# Minibinder edits against a Fodinibius nucleotidyltransferase domain-containing protein

The binder covers a mostly helical surface of the target, a nucleotidyltransferase domain-containing protein from Fodinibius. Two adjacent isoleucines sit at one end of a target helix, and polar and charged residues lie farther along it and on a neighbouring strand. All structures and outcomes here are model predictions, and none comes from an experiment.

Target sequence: MKTGTKKEIQKVLRDFFSDKEQVIFVYLFGSIVDKKVFRDIDVAVYMKDIPDIISQGKLQAQLDNLLDKNVDLVLLNRLPTKNPAFAYEIMTKGELLQNKDQSIHTKYKSRVFSYYFDTAYLREQFEDAFKMRMKTQKFGERNYG

Starting binder, 85 residues: NNSYILKQVLIIDKEKVPYLRSYLRKKAKKGEILKYKIIMETPYGSDSMEGENMSEEDVDRLDRKAYRLLKDADTLTLYIELEMV

Predicted starting complex, target first:
């Protein structure tokens, strides 16, 4: 099997996840989505129950063997609170590969957007403070924006 | 806010050691394990590891320790605490 093309990888992943009852929806993200040439396959999964280290490690090992490539597995379940910007990036720039429960998926996206925009003020304050520091730099400094 | 503590107690047999290795190696390769404390126990012996910035070599060492313990016991109890990025 050629596992080098995006379409072949998508099919293999859909088939692999189709019978995993614990996996509710799956995203592809990163270079496989953004670029013609990619080395790693970035996969994000939402699971019915949050997996322990062994369960997650099993999925990673199975995916590596299946695709004969480095597969980076990201767990979506708690990502909206742990890294809202990353969760938002996956939901907006990633590619939904499989979705077994539309209600769960819709609620998850709502949580991602809520947490992202609820924390946007803090991200804007950081960016504004950084811009202000650069703008107020004396001699040899330039107003950059 | 960008790091968290993961604590788990797991029962590991020989079949699960590769899965433990796979999880830890992926995280270590990306520099995501800032601190680790790991204890493995059987009725016949125990071993442990701790450190910072877990490397792939550290994972290989853990792997060898796990198989050594599983020569004498069917399972080991893993106590694992990780500080993750």
């Amino acid at each position: 099997m050629k596992t080098g093309t995006k379409k072949e990888i998508q099919k293999v992943l859909r088939d692999f996840f189709s019978d995993k009852e614990q996996v509710i929806f799956v995203y592809l993200f990163g270079s496989i989505v953004d670029k013609k040439v990619f080395r790693d396959i970035d996969v994000a999964v939402y699971m019915k129950d949050i997996p322990d280290i062994i369960s997650q490690g099993k999925l990673q090992a199975q995916l590596d063997n299946l695709l004969d490539k480095n597969v980076d597995l990201v767990l979506l379940n708690r990502l909206p609170t742990k890294n809202p910007a990353f969760a938002y990036e996956i939901m907006t720039k990633g590619e939904l590969l499989q979705n077994k429960d539309q209600s769960i998926h819709t609620k998850y996206k709502s949580r991602v957007f809520s947490y992202y925009f609820d924390t946007a003020y803090l991200r804007e304050q950081f960016e504004d403070a950084f811009k202000m520091r650069m703008k107020t730099q004396k001699f040899g400094e330039r107003n950059y924006g | 806010n960008n790091s968290y503590i993961l604590k788990q107690v797991l029962i590991i047999d020989k079949e699960k050691v590769p899965y433990l290795r796979s999880y830890l190696r992926k995280k270590a390769k990306k520099g995501e394990i800032l601190k680790y404390k790991i204890i493995m126990e059987t009725p016949y012996g125990s071993d442990s590891m701790e450190g910072e910035n877990m490397s792939e070599e550290d994972v290989d060492r853990l792997d060898r320790k796990a198989y050594r313990l599983l020569k004498d016991a069917d399972t080991l109890t893993l106590y694992i605490e990780l500080e993750m990025v």

The binder meets this surface mainly through its first strand and first helix. Each trial edits the working design, the best so far, and is compared with it.

Trial 1. Following K16E, the complex shows improved predicted binding. Binder residue 16, in the first helix, rests against target Ile54 as either lysine or glutamate. That unchanged contact does not explain the gain, though a negative charge might sit better near target Lys58. The edit is carried forward.

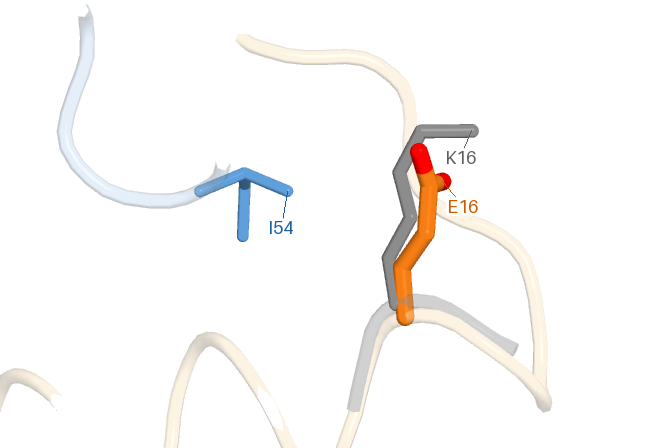
K16E beside target Ile54, with the old side chain in gray, the new one in orange and target residues in blue. Here and below, any dashes link polar atoms that lie close in one sampled model; only those that persist from model to model count as bonds in the text.

Trial 2. The complex between the target and the L10W, K26E variant is predicted to bind far less tightly than the working design, and the model cannot place the binder reliably. Beforehand, binder Leu10 on the first strand touches target Asp52. Lys26 on the first helix lies against target Gln60, forms a salt bridge with Asp64, and hydrogen-bonds to Asn70 and the Val71 backbone. Glutamate would plausibly repel Asp64 and tryptophan may be too bulky, but their effects cannot be separated. Both edits are dropped.

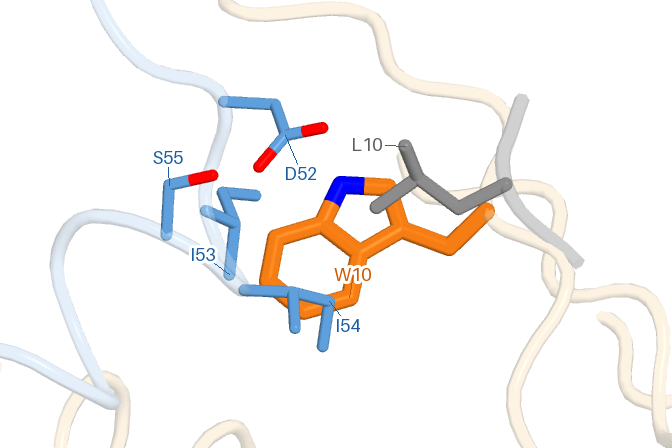
L10W near target Asp52, Ile53, Ile54 and Ser55, with the variant laid onto the earlier design's pose.

Trial 3. Versus the working design, the S22A, I39R variant is predicted to be the stronger binder. Ser22, in the binder's first helix, touches target Gly57 and hydrogen-bonds to its backbone, while its own backbone bonds to target Gln60. Ala22 trades these for contact with target Ala61, which suggests that a nonpolar group suits the spot. Residue 39, on the second strand, makes no lasting target contact either way. Neither edit can be credited alone, and both are kept.

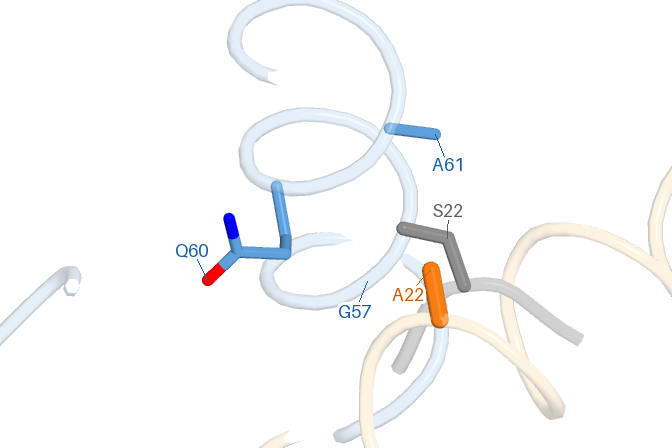
S22A with target Gly57, Gln60 and Ala61.

Trial 4. In the N1Y, Q8M variant, the binder's modelled hold on the target is much weaker. Residue 1 stays clear of the target. Binder Gln8, on the first strand, touches target Asp52 and Ile53 and hydrogen-bonds to the Ile53 backbone, whereas Met8 only touches Ile53. Three more binder contacts go: Tyr4 with Lys82, Leu6 with Ile53, and Leu10 with Asp52, as Leu10 meets Ile54 instead. The glutamine's hydrogen bond may position the whole strand, although Q8M is not tested alone. Neither edit is kept.

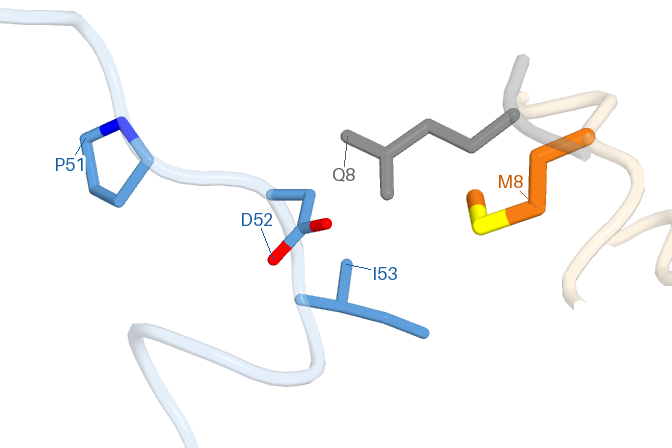
Q8M with target Pro51, Asp52 and Ile53.

Trial 5. Following Y19E and Y23I, predicted binding is severely impaired, and no dependable pose emerges. In the working design these tyrosines sit a turn apart on the binder's first helix, Tyr19 covering target Ile54, Gly57 and Lys58, and Tyr23 covering Ile53 and Gln56. Glycine has no side chain, so it leaves a flat area that suits a ring. Removing both rings probably strips away much of the buried surface. The tyrosines stay.

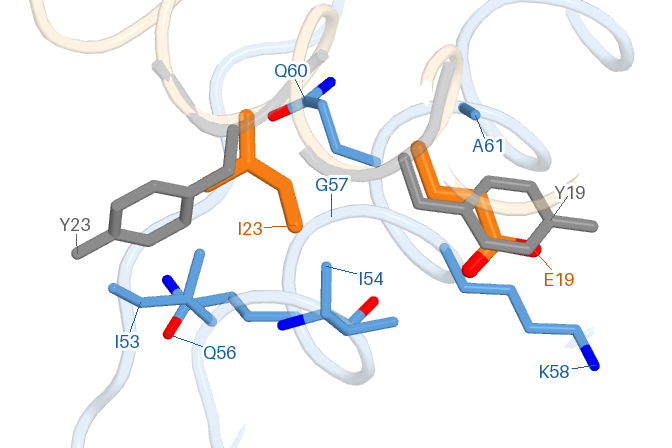
Y19E and Y23I over target Ile53, Ile54, Gln56, Gly57 and Lys58, with the variant laid onto the earlier design's pose.

Trial 6. The N1Q, Y19D variant is expected to bind the target far less tightly than the working design, again without a trustworthy pose. Binder Asn1 has no regular target contact to lose, so Y19D is the likelier cause. Aspartate is short and charged, and any attraction to target Lys58 seems a poor exchange for a ring across Ile54 and Gly57. Both edits are discarded.

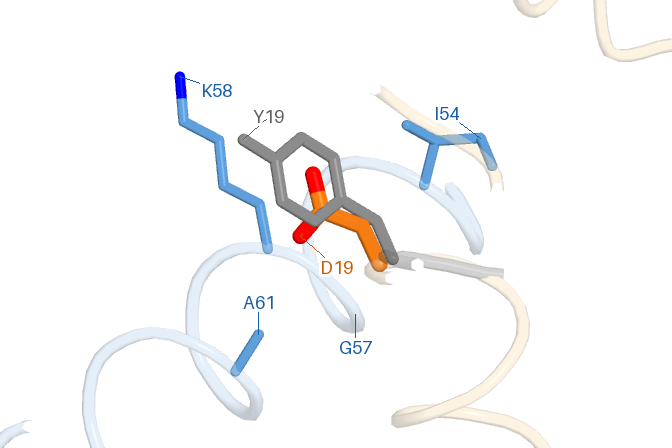
Y19D near target Ile54, Gly57, Lys58 and Ala61, with the variant laid onto the earlier design's pose.

Trial 7. Versus the working design, the Y19N, A22L variant is computed to be a much weaker binder. Binder Asn19 still reaches target Gly57 and Lys58 but loses Ile54. Leu22 adds target Gln60 to the Ala61 contact, and the binder shifts on the target. The result fits a need for a large ring at position 19, though leucine may also crowd the interface. Neither edit is carried forward.

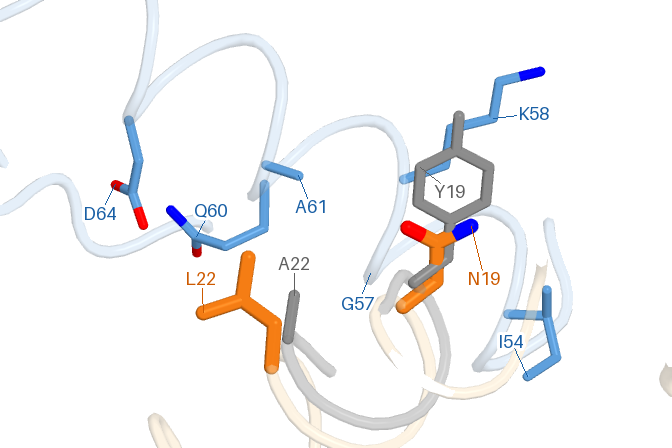
Y19N and A22L with target Ile54, Gly57, Lys58, Gln60 and Ala61.

Trial 8. In the D13S, A22V variant, the binder's predicted hold on the target is stronger. Binder Val22 touches target Gln60 as well as Ala61, so it plausibly fills room that alanine leaves empty. Leucine reaches the same pair in trial 7, but alongside the loss of Tyr19, so the two cannot be compared cleanly. Residue 13, in a binder loop, has no persistent target contact but could contribute indirectly. Both edits join the working design.

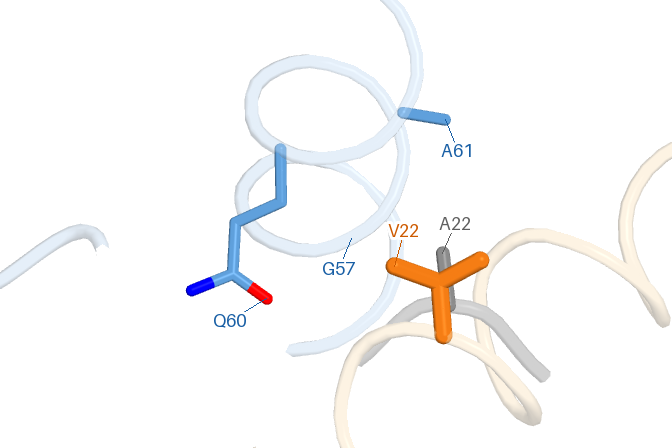
A22V with target Gly57, Gln60 and Ala61.

Trial 9. Following L10I, the complex shows essentially unchanged predicted binding. Binder Leu10 touches only target Asp52, while Ile10 also reaches Ile53 and Ile54. Binder Gln8 meanwhile stops packing against Ile53, so the gain and loss may cancel. Leu10 stays.

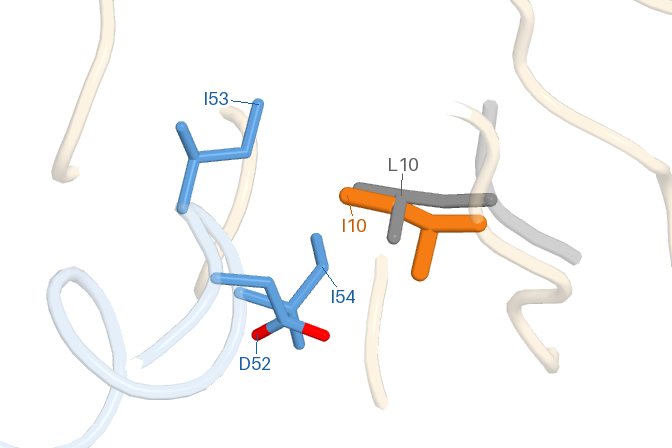
L10I with target Asp52, Ile53 and Ile54.

Trial 10. The N2E, L6M variant is predicted to bind about as tightly as the working design. Binder Asn2 grazes target Lys82, and Glu2 forms no lasting contact despite its complementary charge. Met6, on the first strand, touches target Ile53 as Leu6 does. Binder Leu10 and Leu20 gain contact with Ile53 while Gln8 loses its packing there. The edits are not adopted.

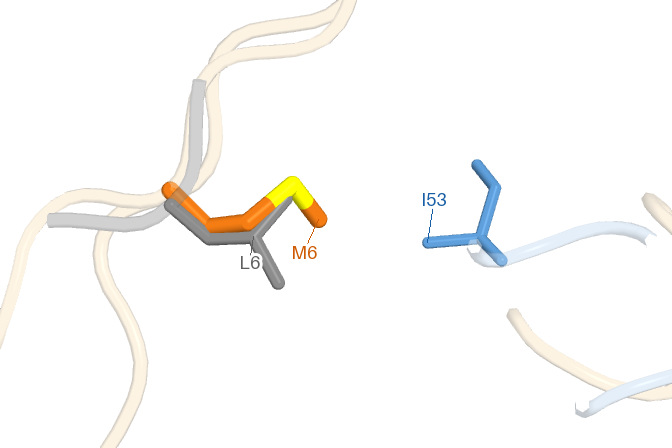
L6M beside target Ile53.

Trial 11. Versus the working design, the variant with L6M alone is probably about an equally good binder, by prediction. Binder Met6 keeps the contact with target Ile53, and Leu10 and Leu20 again reach that residue. One hydrophobic side chain seems able to stand in for another here, and the added contacts bring no evident benefit. Leu6 is retained.

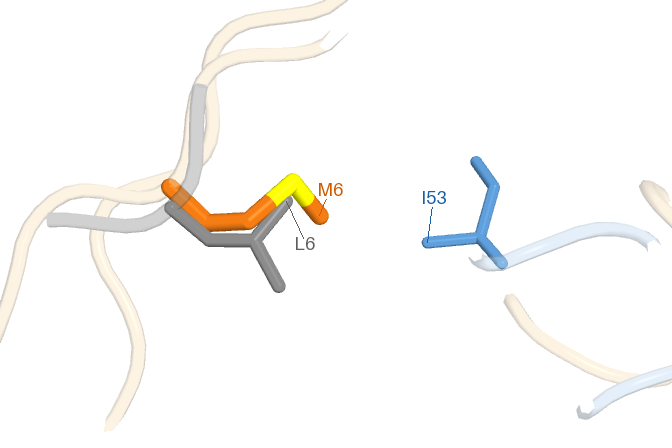
L6M on its own, next to target Ile53.

Trial 12. In the Y23M variant, the binder's computed hold on the target is weaker. Binder Met23 keeps the tyrosine's contacts with target Ile53 and Gln56 and adds Gly57. Binder Leu20 gains Ile53, but Leu6 and Ile80, on the first and fourth strands, both lose it. The rigid ring may organize the pocket around Ile53 in a way a flexible chain cannot. Tyr23 stays.

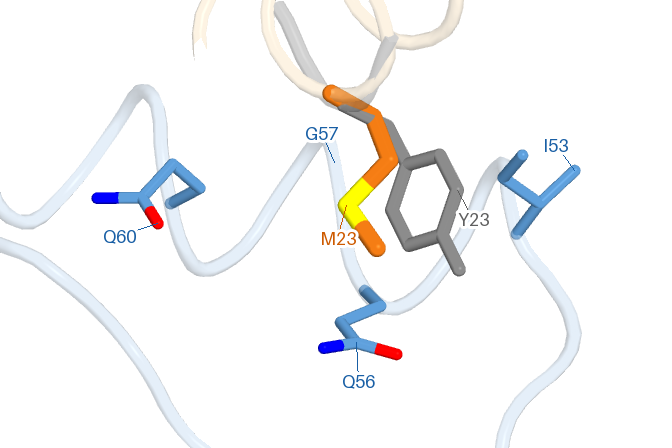
Y23M with target Ile53, Gln56, Gly57 and Gln60.

Trial 13. Following L6A and K26R, predicted binding is greatly impaired, and the binder's position becomes uncertain. Alanine is probably too short to replace binder Leu6 against target Ile53. Arginine keeps the charge of binder Lys26, but its broad, flat tip may not fit among target Asp64, Asn70 and the Val71 backbone. Either edit could be responsible, and both are dropped.

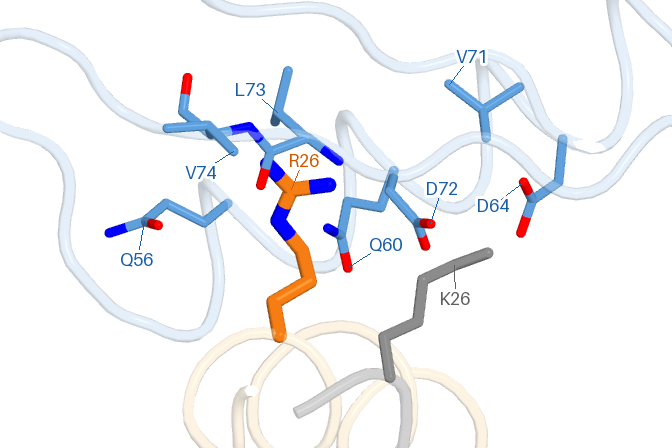
K26R near target Gln60, Asp64, Val71 and Asp72, with the variant laid onto the earlier design's pose.

Trial 14. The complex with the N2I, L6V variant is expected to be about as tight as that with the working design. Binder Ile2 only brushes target Lys82, as asparagine does, and Val6 preserves the contact with target Ile53. Position 6 thus appears to accept a somewhat smaller hydrophobic group. The working design is unchanged.

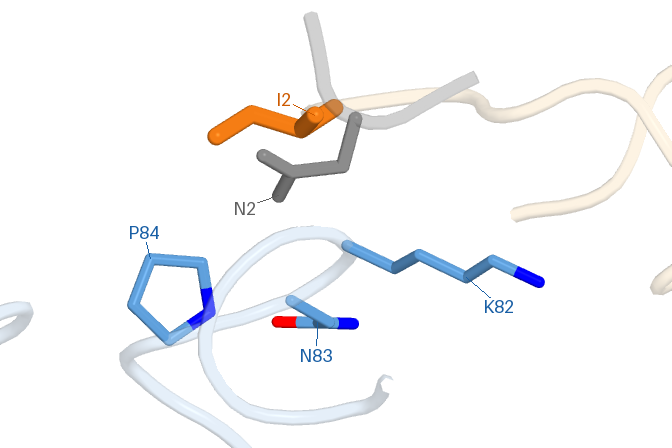
N2I near target Lys82, Asn83 and Pro84.

Trial 15. Versus the working design, the Y23K, K30Q variant is predicted to be a far weaker binder. Binder Lys23 still touches target Ile53 and Gln56 and adds a hydrogen bond to Gln56. As with Met23, binder Leu6 and Ile80 lose Ile53, which Leu20 and Leu24 now touch. Farther along the helix, Gln30 reduces the salt bridge between binder Lys30 and target Asp72 to a hydrogen bond. The missing ring and the missing charge pair may both matter. Neither edit is kept.

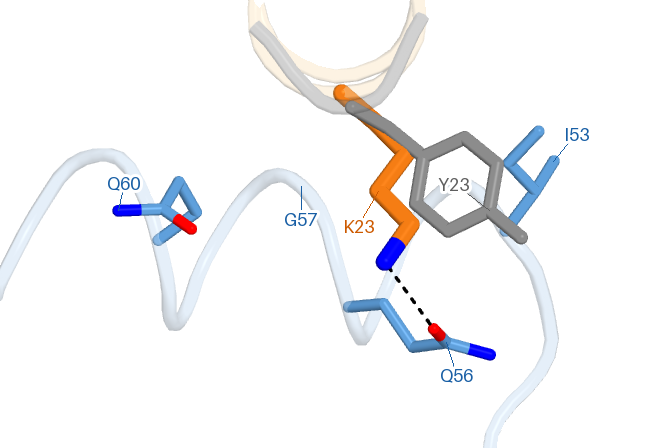
Y23K with target Ile53, Gln56, Gly57 and Gln60.

Trial 16. In the L20I variant, the binder's modelled hold on the target is weaker. Binder residue 20 touches target Ile54 either way, and Leu10 gains a contact there, so the contacts do not account for the drop. Isoleucine branches close to the backbone and may fit this helical position less well. Leu20 stays.

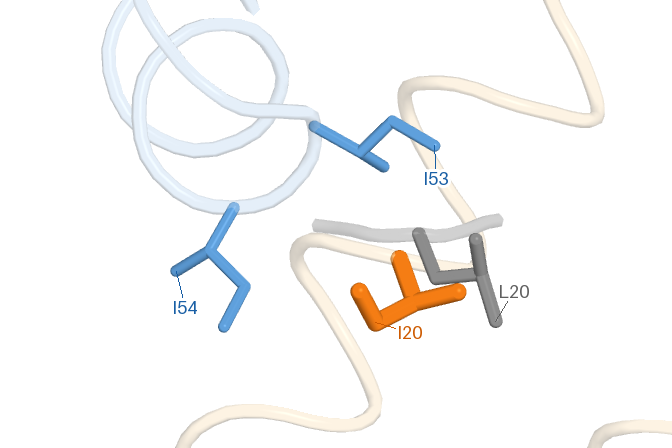
L20I with target Ile53 and Ile54.

The best design overall comes from trial 8 and differs from the start by D13S, K16E, S22V and I39R. It is predicted to bind far better than the starting design, with a confidently modelled interface.

Final binder: NNSYILKQVLIISKEEVPYLRVYLRKKAKKGEILKYKIRMETPYGSDSMEGENMSEEDVDRLDRKAYRLLKDADTLTLYIELEMV

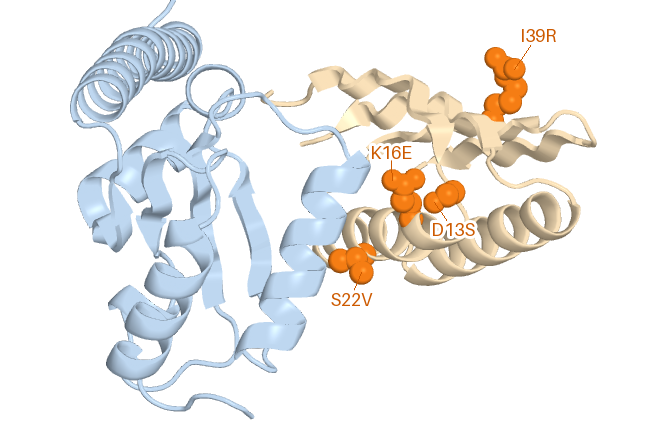
The whole final complex, with the target in pale blue, the binder in pale orange and side chains that differ from the start as orange spheres.

The predictions favor a binder that encloses target Ile53 and Ile54. Binder Leu6, Tyr23 and Ile80 surround Ile53, while Ile12, Glu16, Tyr19 and Leu20 meet Ile54. Tyrosine is preferred at 19 and 23, leucine over isoleucine at 20, and glutamate over lysine at 16. Position 6 accepts leucine, methionine or valine, and position 10 leucine or isoleucine. A compact nonpolar residue such as valine appears to suit position 22, against target Gln60 and Ala61.

Around this core, the predictions favor keeping three polar anchors on the binder: Gln8 for the Ile53 backbone, Lys26 for Asp64, Asn70 and the Val71 backbone, and Lys30 for Asp72. The evidence for these comes from paired edits and is less direct. The changes to avoid are replacing either central tyrosine with a smaller or charged residue, and giving up an anchor, even for a side chain of the same charge.